The nanobody covered a largely helical surface of a bacterial P-II family nitrogen regulator, where charged and polar side chains lie beside a nonpolar patch formed by neighboring strands and loops. All structures and changes in binding described here came from computation, not measurement.

Target sequence: MKKIEAIVQPFKLDEIKEALRGIGVDGMTVLEARGHGRQKGHKEVYRGQEYQVDLLPKIKLELVVPDSRTDEVVQVLMESARTGRIGDGKIFVYDVAGAIRIRNNDRGESAL

Starting nanobody: EVQLVESGGGLVQPGGSLRLSCAASGYTVSDLRVGWYRQAPGKGREFVAAIYRGGFTLYADSVKGRFTISRDNSKNTVYLQMNSLRAEDTAVYYCAAGEARSFGYSYWGQGTQVTVSS

Predicted complex (target, then binder):
């Protein structure tokens, strides 16, 4: 099992959700976030002092998938979140030691 | 009891083409998510391409623009057309299938060898 975390631009969320549905991926958690990154190519100068205006709204997507589906999900996320510009975000992939469905105690991949 | 049988592998020169076939039995192929995976010696199995129930297709970046996945419902078969082959495409290619309500791939073929020799 792999946990996939994607940091993406908020306006891509609907496109990402639709693309994931198209490959049969329904479960995800969405978090609102603020990101500091290299998208800030300029600085503001006020009274001789330089200020960095660099916290931007981001969306963090979290989902856990079978190992056999990890590459597909990563590929869909890359394609659906990409604009080709700085600020498109990053995808992180983690090993998951276990998963448990609270309702019925399913364990491992059956919990997904 | 879905069964998947791959065919069409072989030896080809760089820049050449092959078409792989994945013949399904025991289930209607249009109701399946069908993917192609490959495994080179000493490496893990990697995603190549998939076709989904609605006809949506997905490709790994390494093959996008060179490979085309398609489905022929009258023959209950999924194809992978591989063009502009490179040495790094050398691998055993596996067809895999999953039912729409299943998250993983439950059915795997035995694999077909593709060798691209320079």

Residues are numbered sequentially along each chain, without an antibody numbering scheme. In the starting model, the binder's CDR2 lay against target I23, E72, Q75 and V76, while CDR3 reached from S68 and R69 to the patch around V65 and P66. The binder's framework also took part: Y37 hydrogen-bonded to target S68 and E72, F47 lay on D71 and E72, and K64 formed a salt bridge with E79. All edits were in the binder, and each variant was compared with its parent, the best design up to that point.

## Variant 1: Y105D

Y105 in CDR3 rested on target S68, R69 and E72 and hydrogen-bonded to E72. Against the target, the Y105D variant was predicted to perform far worse than the parent. No reliable binding pose emerged. Aspartate probably failed to fill the space left by the ring while bringing negative charge near E72.

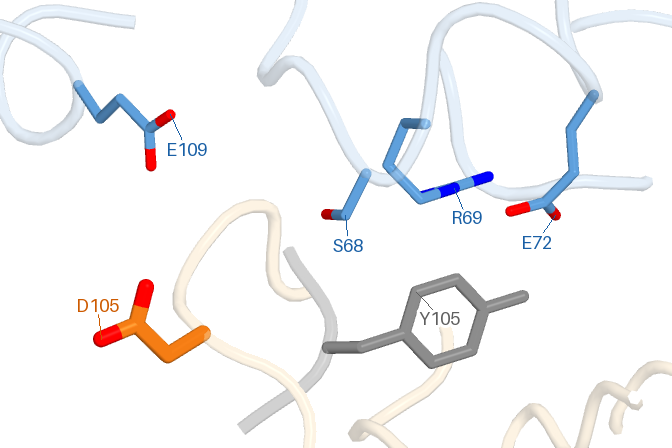
Y105D overlaid on the parent's pose near target S68, R69 and E72, with the old side chain gray, the new one orange and target residues blue. Each close-up shows one of several predicted models, with close polar atoms joined by dashes; the text follows the consensus of the predictions, so the two can differ.

## Variant 2: L58E

L58 in CDR2 sat against target E72, Q75 and V76. Upon L58E, the complex was predicted to form far less readily. The binder's placement became uncertain, plausibly because a carboxylate suits neither the nonpolar V76 nor the acidic E72.

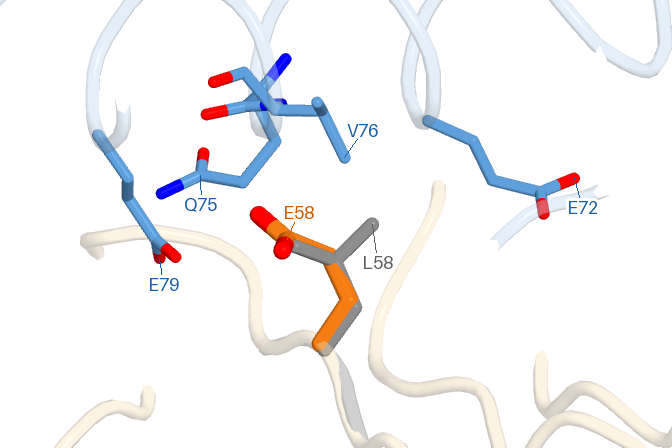
L58E overlaid on the parent's pose beside target E72, Q75, V76 and E79.

## Variant 3: Y105R

Arginine replaced the CDR3 tyrosine that contacted target S68, R69 and E72. With Y105R in place, the binder was predicted to underperform the parent, and its pose was unresolved. Arginine could in principle pair with E72, but it would also approach the positive R69 and lacks tyrosine's broad ring.

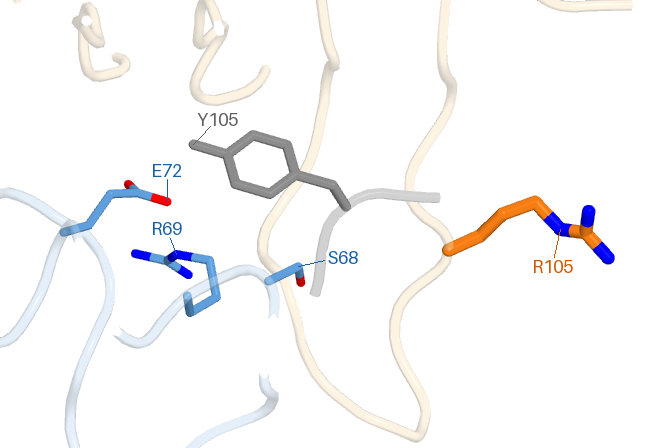
Y105R overlaid on the parent's pose near target S68, R69 and E72.

## Variant 4: Y52W/F56L

Both Y52 and F56 in CDR2 touched target I23, and Y52 also hydrogen-bonded to E72. The computed effect of Y52W/F56L was a large impairment, with no dependable pose. Tryptophan's extra bulk and lack of a hydroxyl may have been responsible, but its effect could not be separated from that of the leucine.

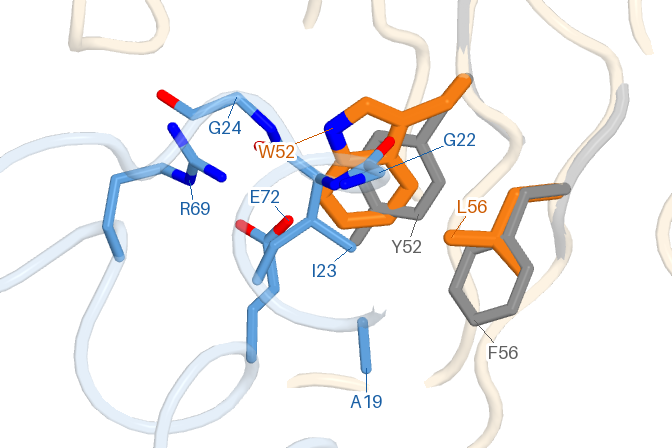
Y52W/F56L overlaid on the parent's pose around target G22, I23 and E72.

## Variant 5: R33P

R33 in CDR1 lay against target R69, despite their like charges. Computationally, the binder carrying R33P bound unfavorably compared with the parent, and its position on the target was uncertain. Any relief from repulsion was perhaps outweighed by lost packing or by proline's constraint on the backbone.

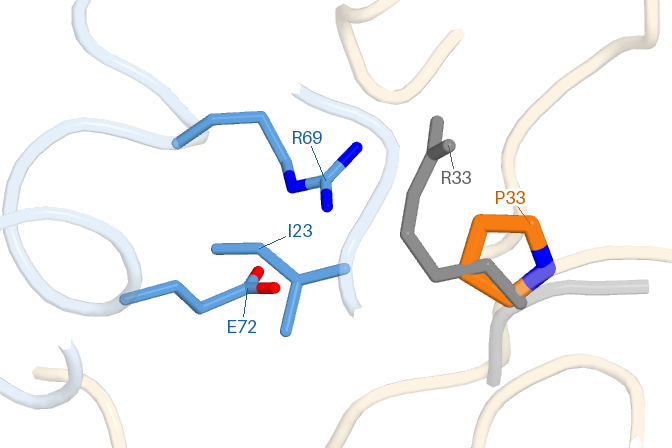
R33P with target I23, R69 and E72.

## Variant 6: Y52V

Valine replaced the CDR2 tyrosine that bridged target I23 and E72. The Y52V variant was predicted to perform far worse than the parent and could not be placed with confidence. Valine is probably too short to cover I23 in the same way, and it cannot hydrogen-bond to the E72 carboxylate.

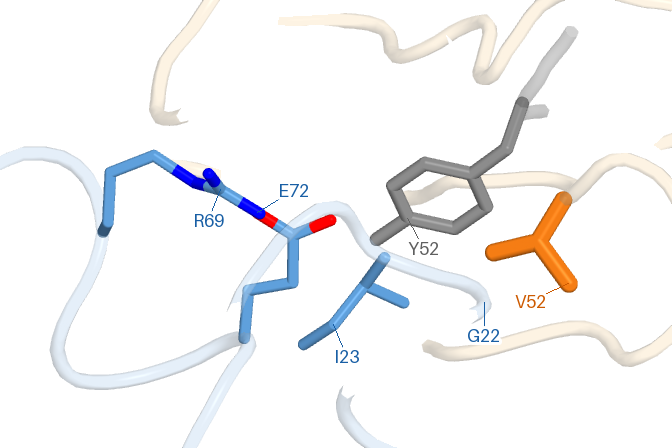
Y52V near target G22, I23, R69 and E72.

## Variant 7: Y52F/F56P

These edits altered the CDR2 rings resting on target I23, including the one hydrogen-bonded to E72. Upon Y52F/F56P, the modelled complex formed far less readily, and no clear pose was found. Phenylalanine kept the ring at position 52 without its hydroxyl, while proline may have distorted the loop. Either change could account for the result.

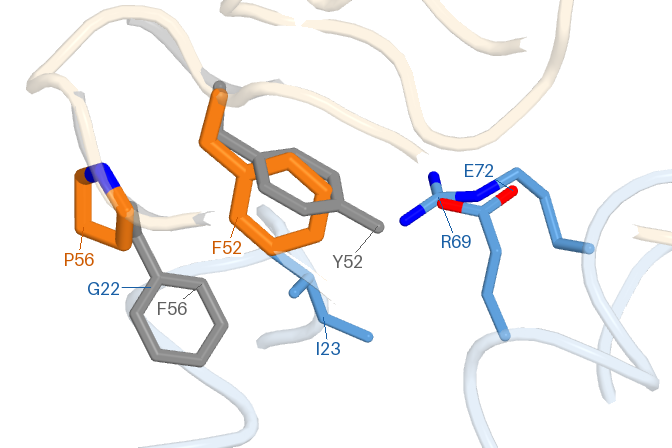
Y52F/F56P overlaid on the parent's pose near target G22, I23 and E72.

## Variant 8: L58G/F103V

L58 contacted target E72, Q75 and V76. F103 in CDR3 covered V25, V65, P66 and L112 and made a backbone hydrogen bond to R69. With L58G/F103V in place, the binder was predicted to underperform the parent by a wide margin, without a reliable pose. Shrinking both side chains probably removed too much nonpolar contact, although the share of each edit was unknown.

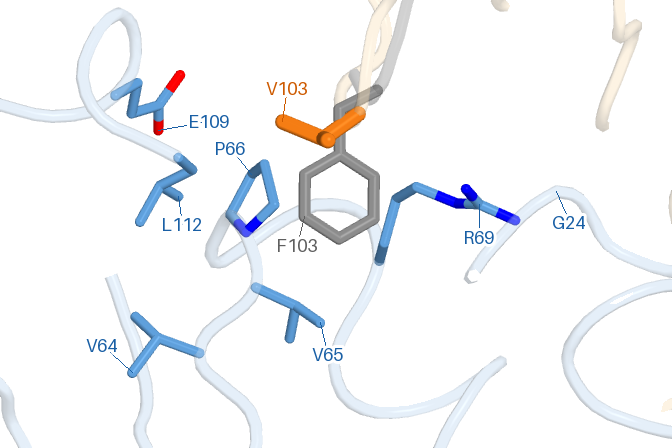
F103V near target V65, P66, R69 and L112.

## Variant 9: F56H/Y105F

F56 lay on target I23, and Y105 lay on S68, R69 and E72, hydrogen-bonding to the last. For F56H/Y105F, the prediction was a large impairment, and the binding mode was uncertain. Loss of the tyrosine hydroxyl was a plausible cause, but the histidine may also have contributed. The starting design remained the parent.

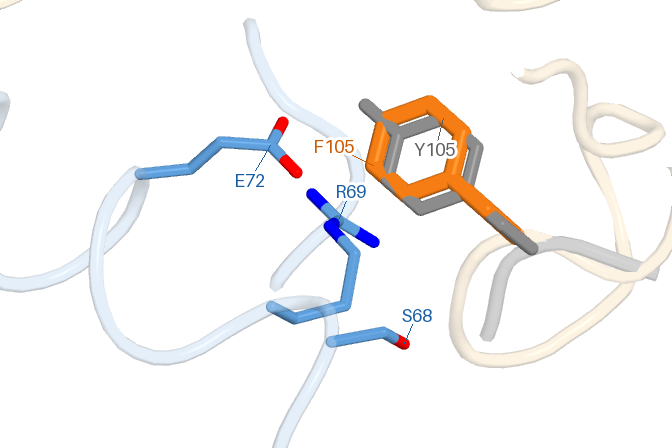
Y105F overlaid on the parent's pose near target S68, R69 and E72.

## Variant 10: F56R

F56 in CDR2 contacted only target I23. Computationally, the binder carrying F56R bound favorably compared with the parent. Arginine retained the I23 contact, extended across A19 and G22, and hydrogen-bonded to the A19 backbone. A long side chain with a polar tip probably suits this helix end, where it can both pack and reach an exposed carbonyl. F56R was carried forward.

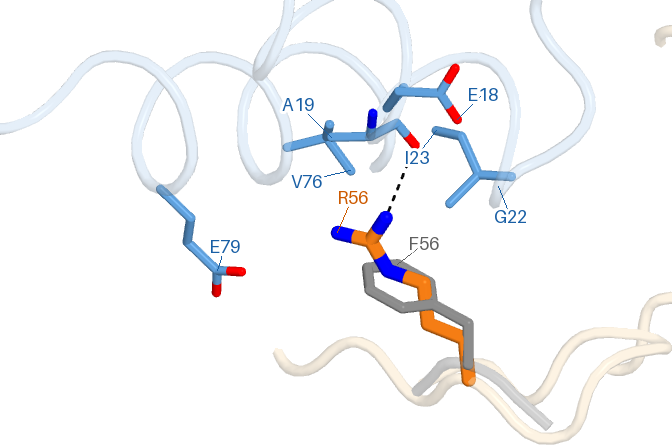
F56R beside target A19, G22 and I23.

## Variant 11: R56K/Y59I

R56 lay along target A19, G22 and I23 and bonded to the A19 backbone, while Y59, also in CDR2, bonded to Q75 through its own backbone. The R56K/Y59I variant was predicted to perform better than the parent.

Lysine kept the A19 hydrogen bond and the packing on G22 and I23. I59 kept the Q75 bond, which needs no particular side chain. Elsewhere, the binder lost the F47 backbone bond to target D71 and a D61 bond to Q75. These contacts did not explain the gain, and neither edit could be credited alone. Both were carried forward.

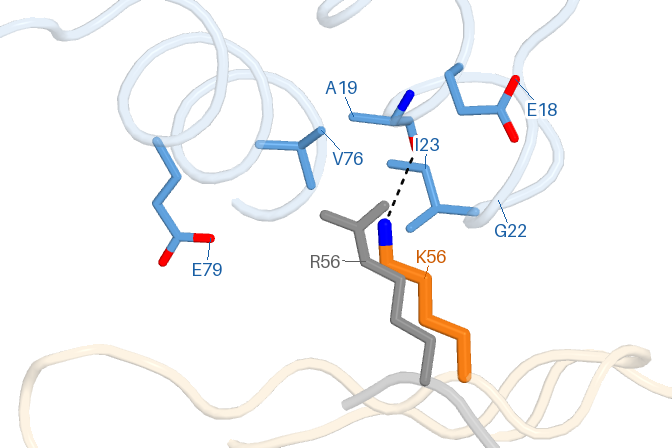
R56K beside target A19, G22 and I23.

## Variant 12: A100P

A100 in CDR3 had no persistent contact with the target. Upon A100P, the complex was predicted to form about as readily as before. Proline likewise made no lasting contact, suggesting that the loop tolerated it without benefit. The edit was not retained.

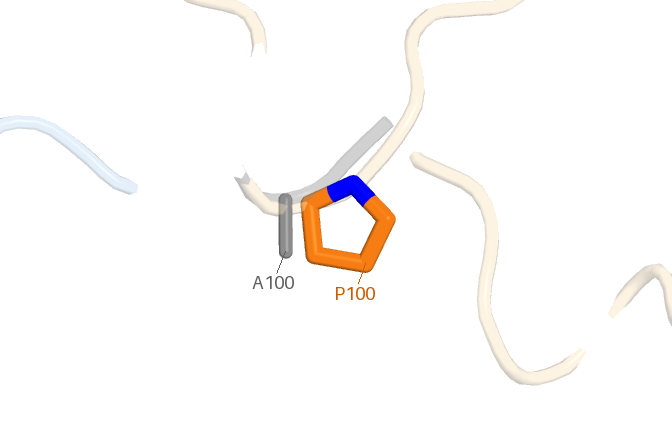
A100P, with no target residue close enough to be drawn.

## Variant 13: F103L

In the parent, F103 touched target V25, V65, P66, R69 and L112 and made a backbone hydrogen bond to R69. With F103L in place, the binder was predicted to outperform the parent. Leucine kept that bond but packed only on V65 and P66. The gain therefore did not come from wider contact; the smaller side chain may simply have fitted the center of the patch more comfortably. F103L was carried forward.

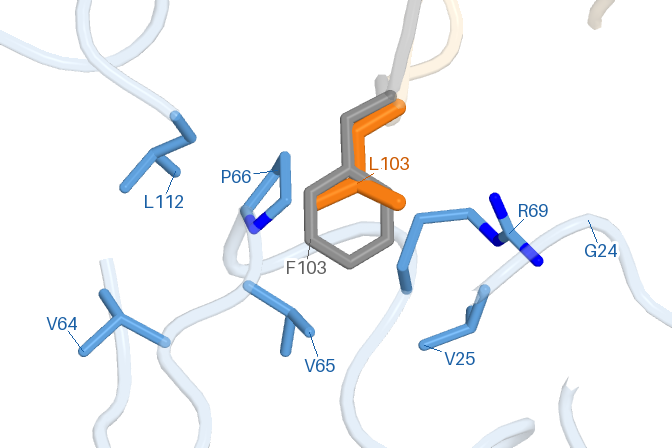
F103L among target V25, V65, P66, R69 and L112.

## Variant 14: Y105L

Y105 still spanned target S68, R69 and E72, with its hydrogen bond to E72. The computed effect of Y105L was an impairment. Leucine contacted only R69. Although binder Y52 gained packing on E72, Y37 lost its bonds to S68 and E72, and F47 came away from D71. This suggested that the tyrosine at position 105 also helps seat the neighboring framework.

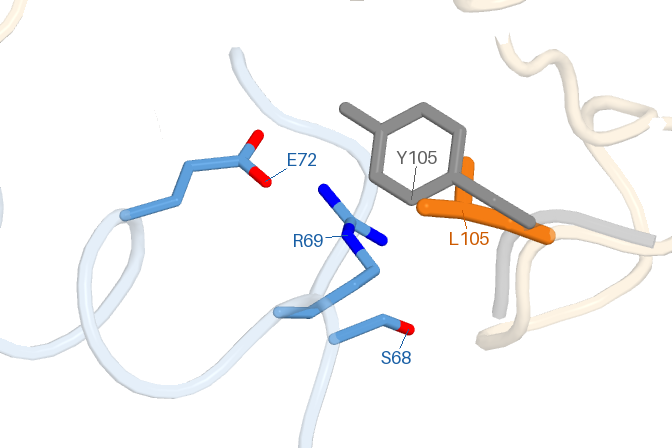
Y105L near target S68, R69 and E72.

## Variant 15: Y105D

Aspartate again replaced the tyrosine on target S68, R69 and E72, now in the parent containing K56, I59 and L103. Computationally, the binder carrying Y105D bound unfavorably compared with that parent.

This time a pose was obtained, in which D105 only grazed S68 and R69. Binder R33 gained a salt bridge to E72, and Y37 and Y52 gained packing on S68 and E72, respectively. However, the Y37 bond to E72, the F47 contact with D71 and the K56 bond to A19 were lost. The rearrangement apparently could not make up for the missing tyrosine.

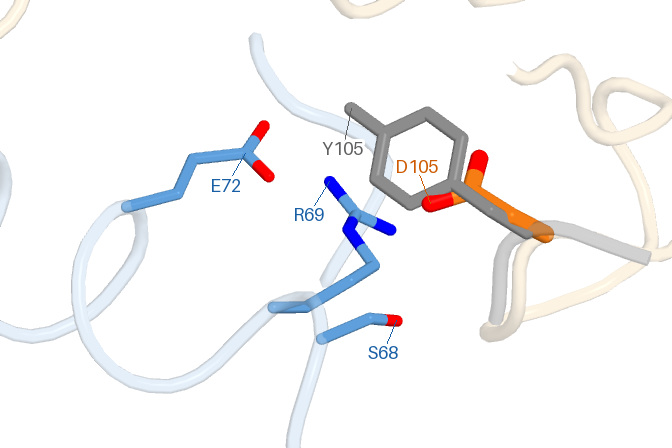
Y105D near target S68, R69 and E72.

## Variant 16: L103R

L103 rested on target V65 and P66, with its backbone bonded to R69. The L103R variant was predicted to perform worse than the parent. Arginine touched P66 and L112 and hydrogen-bonded to the L112 backbone, but it gave up V65 and the R69 bond and approached the target's R101. Lost nonpolar contact and charge repulsion probably outweighed the new bond.

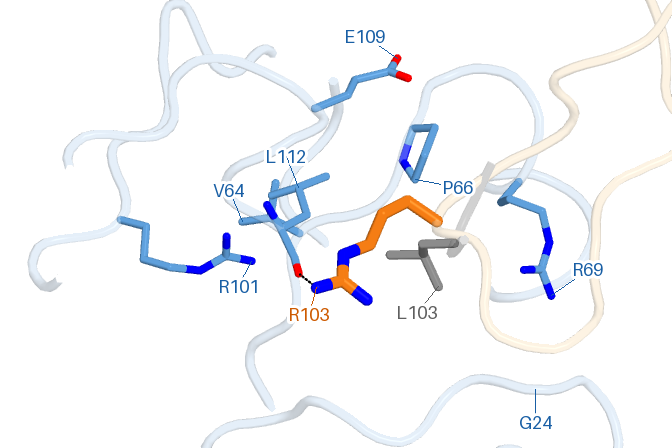
L103R near target P66, R69, R101 and L112.

## Variant 17: L103G

This edit removed the leucine side chain that covered target V65 and P66. Upon L103G, the complex was predicted to form far less readily. Glycine made only marginal contact with P66 and R69, and the backbone bond to R69 disappeared. Binder Y52 gained packing on E72, but Y37 lost its bond to E72 and F47 its contact with D71. An uncovered patch and a more flexible CDR3 were likely causes.

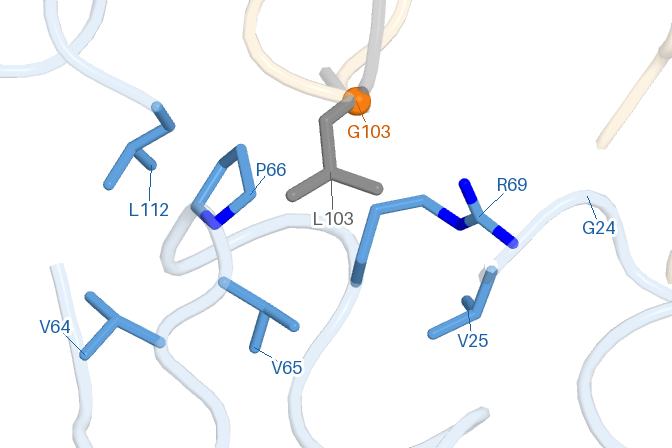
L103G near target V65, P66 and R69.

## Variant 18: L58F

Phenylalanine replaced the CDR2 leucine on target E72, Q75 and V76. With L58F in place, the binder was predicted to underperform the parent. The ring touched the same residues, while binder D61 gained packing and a hydrogen bond at Q75, and Y37 gained packing on S68. However, the Y37 bond to E72, the K56 bond to A19 and the F47 contact with D71 were lost. The larger side chain probably shifted the binder on the helix.

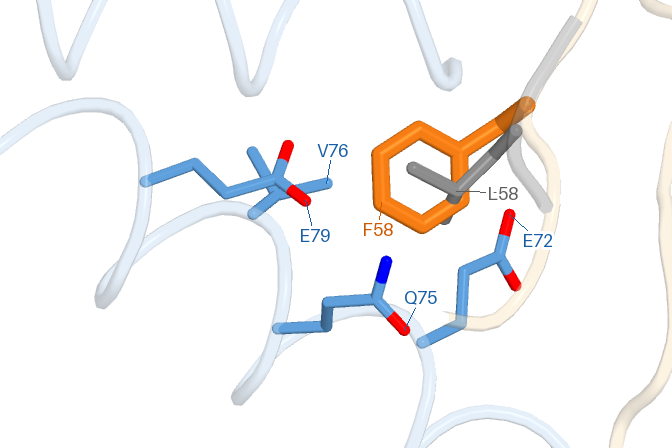
L58F beside target E72, Q75, V76 and E79.

## The best design

Variant 13, carrying F56K/Y59I/F103L relative to the start, was the best overall. It was predicted to bind far better than the starting design, and its interface was modelled with confidence.

Final nanobody: EVQLVESGGGLVQPGGSLRLSCAASGYTVSDLRVGWYRQAPGKGREFVAAIYRGGKTLIADSVKGRFTISRDNSKNTVYLQMNSLRAEDTAVYYCAAGEARSLGYSYWGQGTQVTVSS

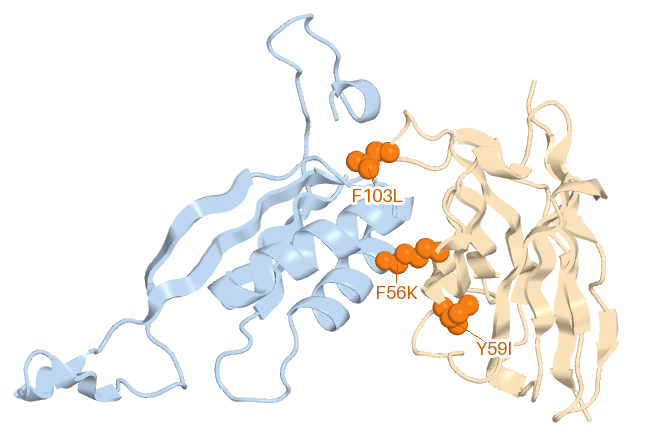
The final complex, with the target pale blue, the binder pale orange and the side chains that differ from the start shown as orange spheres.

## What the predictions favored

The interface centered on target E72, which accepted hydrogen bonds from binder Y37, Y52 and Y105. The predictions favored keeping tyrosine at 52 and 105, probably because it combines broad packing with a hydroxyl. Every variant altered at either position fared worse, although the hydroxyl's contribution was never isolated. Y37, F47 and the K64 salt bridge to target E79 supplied framework contacts but were not tested by editing.

Leucine was favored at binder position 58, against target Q75 and V76, and at 103, against V65 and P66. Both sites appeared to need a medium-sized nonpolar side chain. Position 56 favored a long, basic side chain, arginine or lysine, able to lie on target G22 and I23 and reach the A19 backbone. Position 59 contributed through its backbone and accepted isoleucine alongside K56.

The predictions argued against acidic residues at 58 or 105, arginine at 103 or 105, phenylalanine at 58, glycine at 103 and proline at 33. Wider contact alone was a poor guide, and the favored design combined snug nonpolar packing with intact hydrogen bonds around target E72.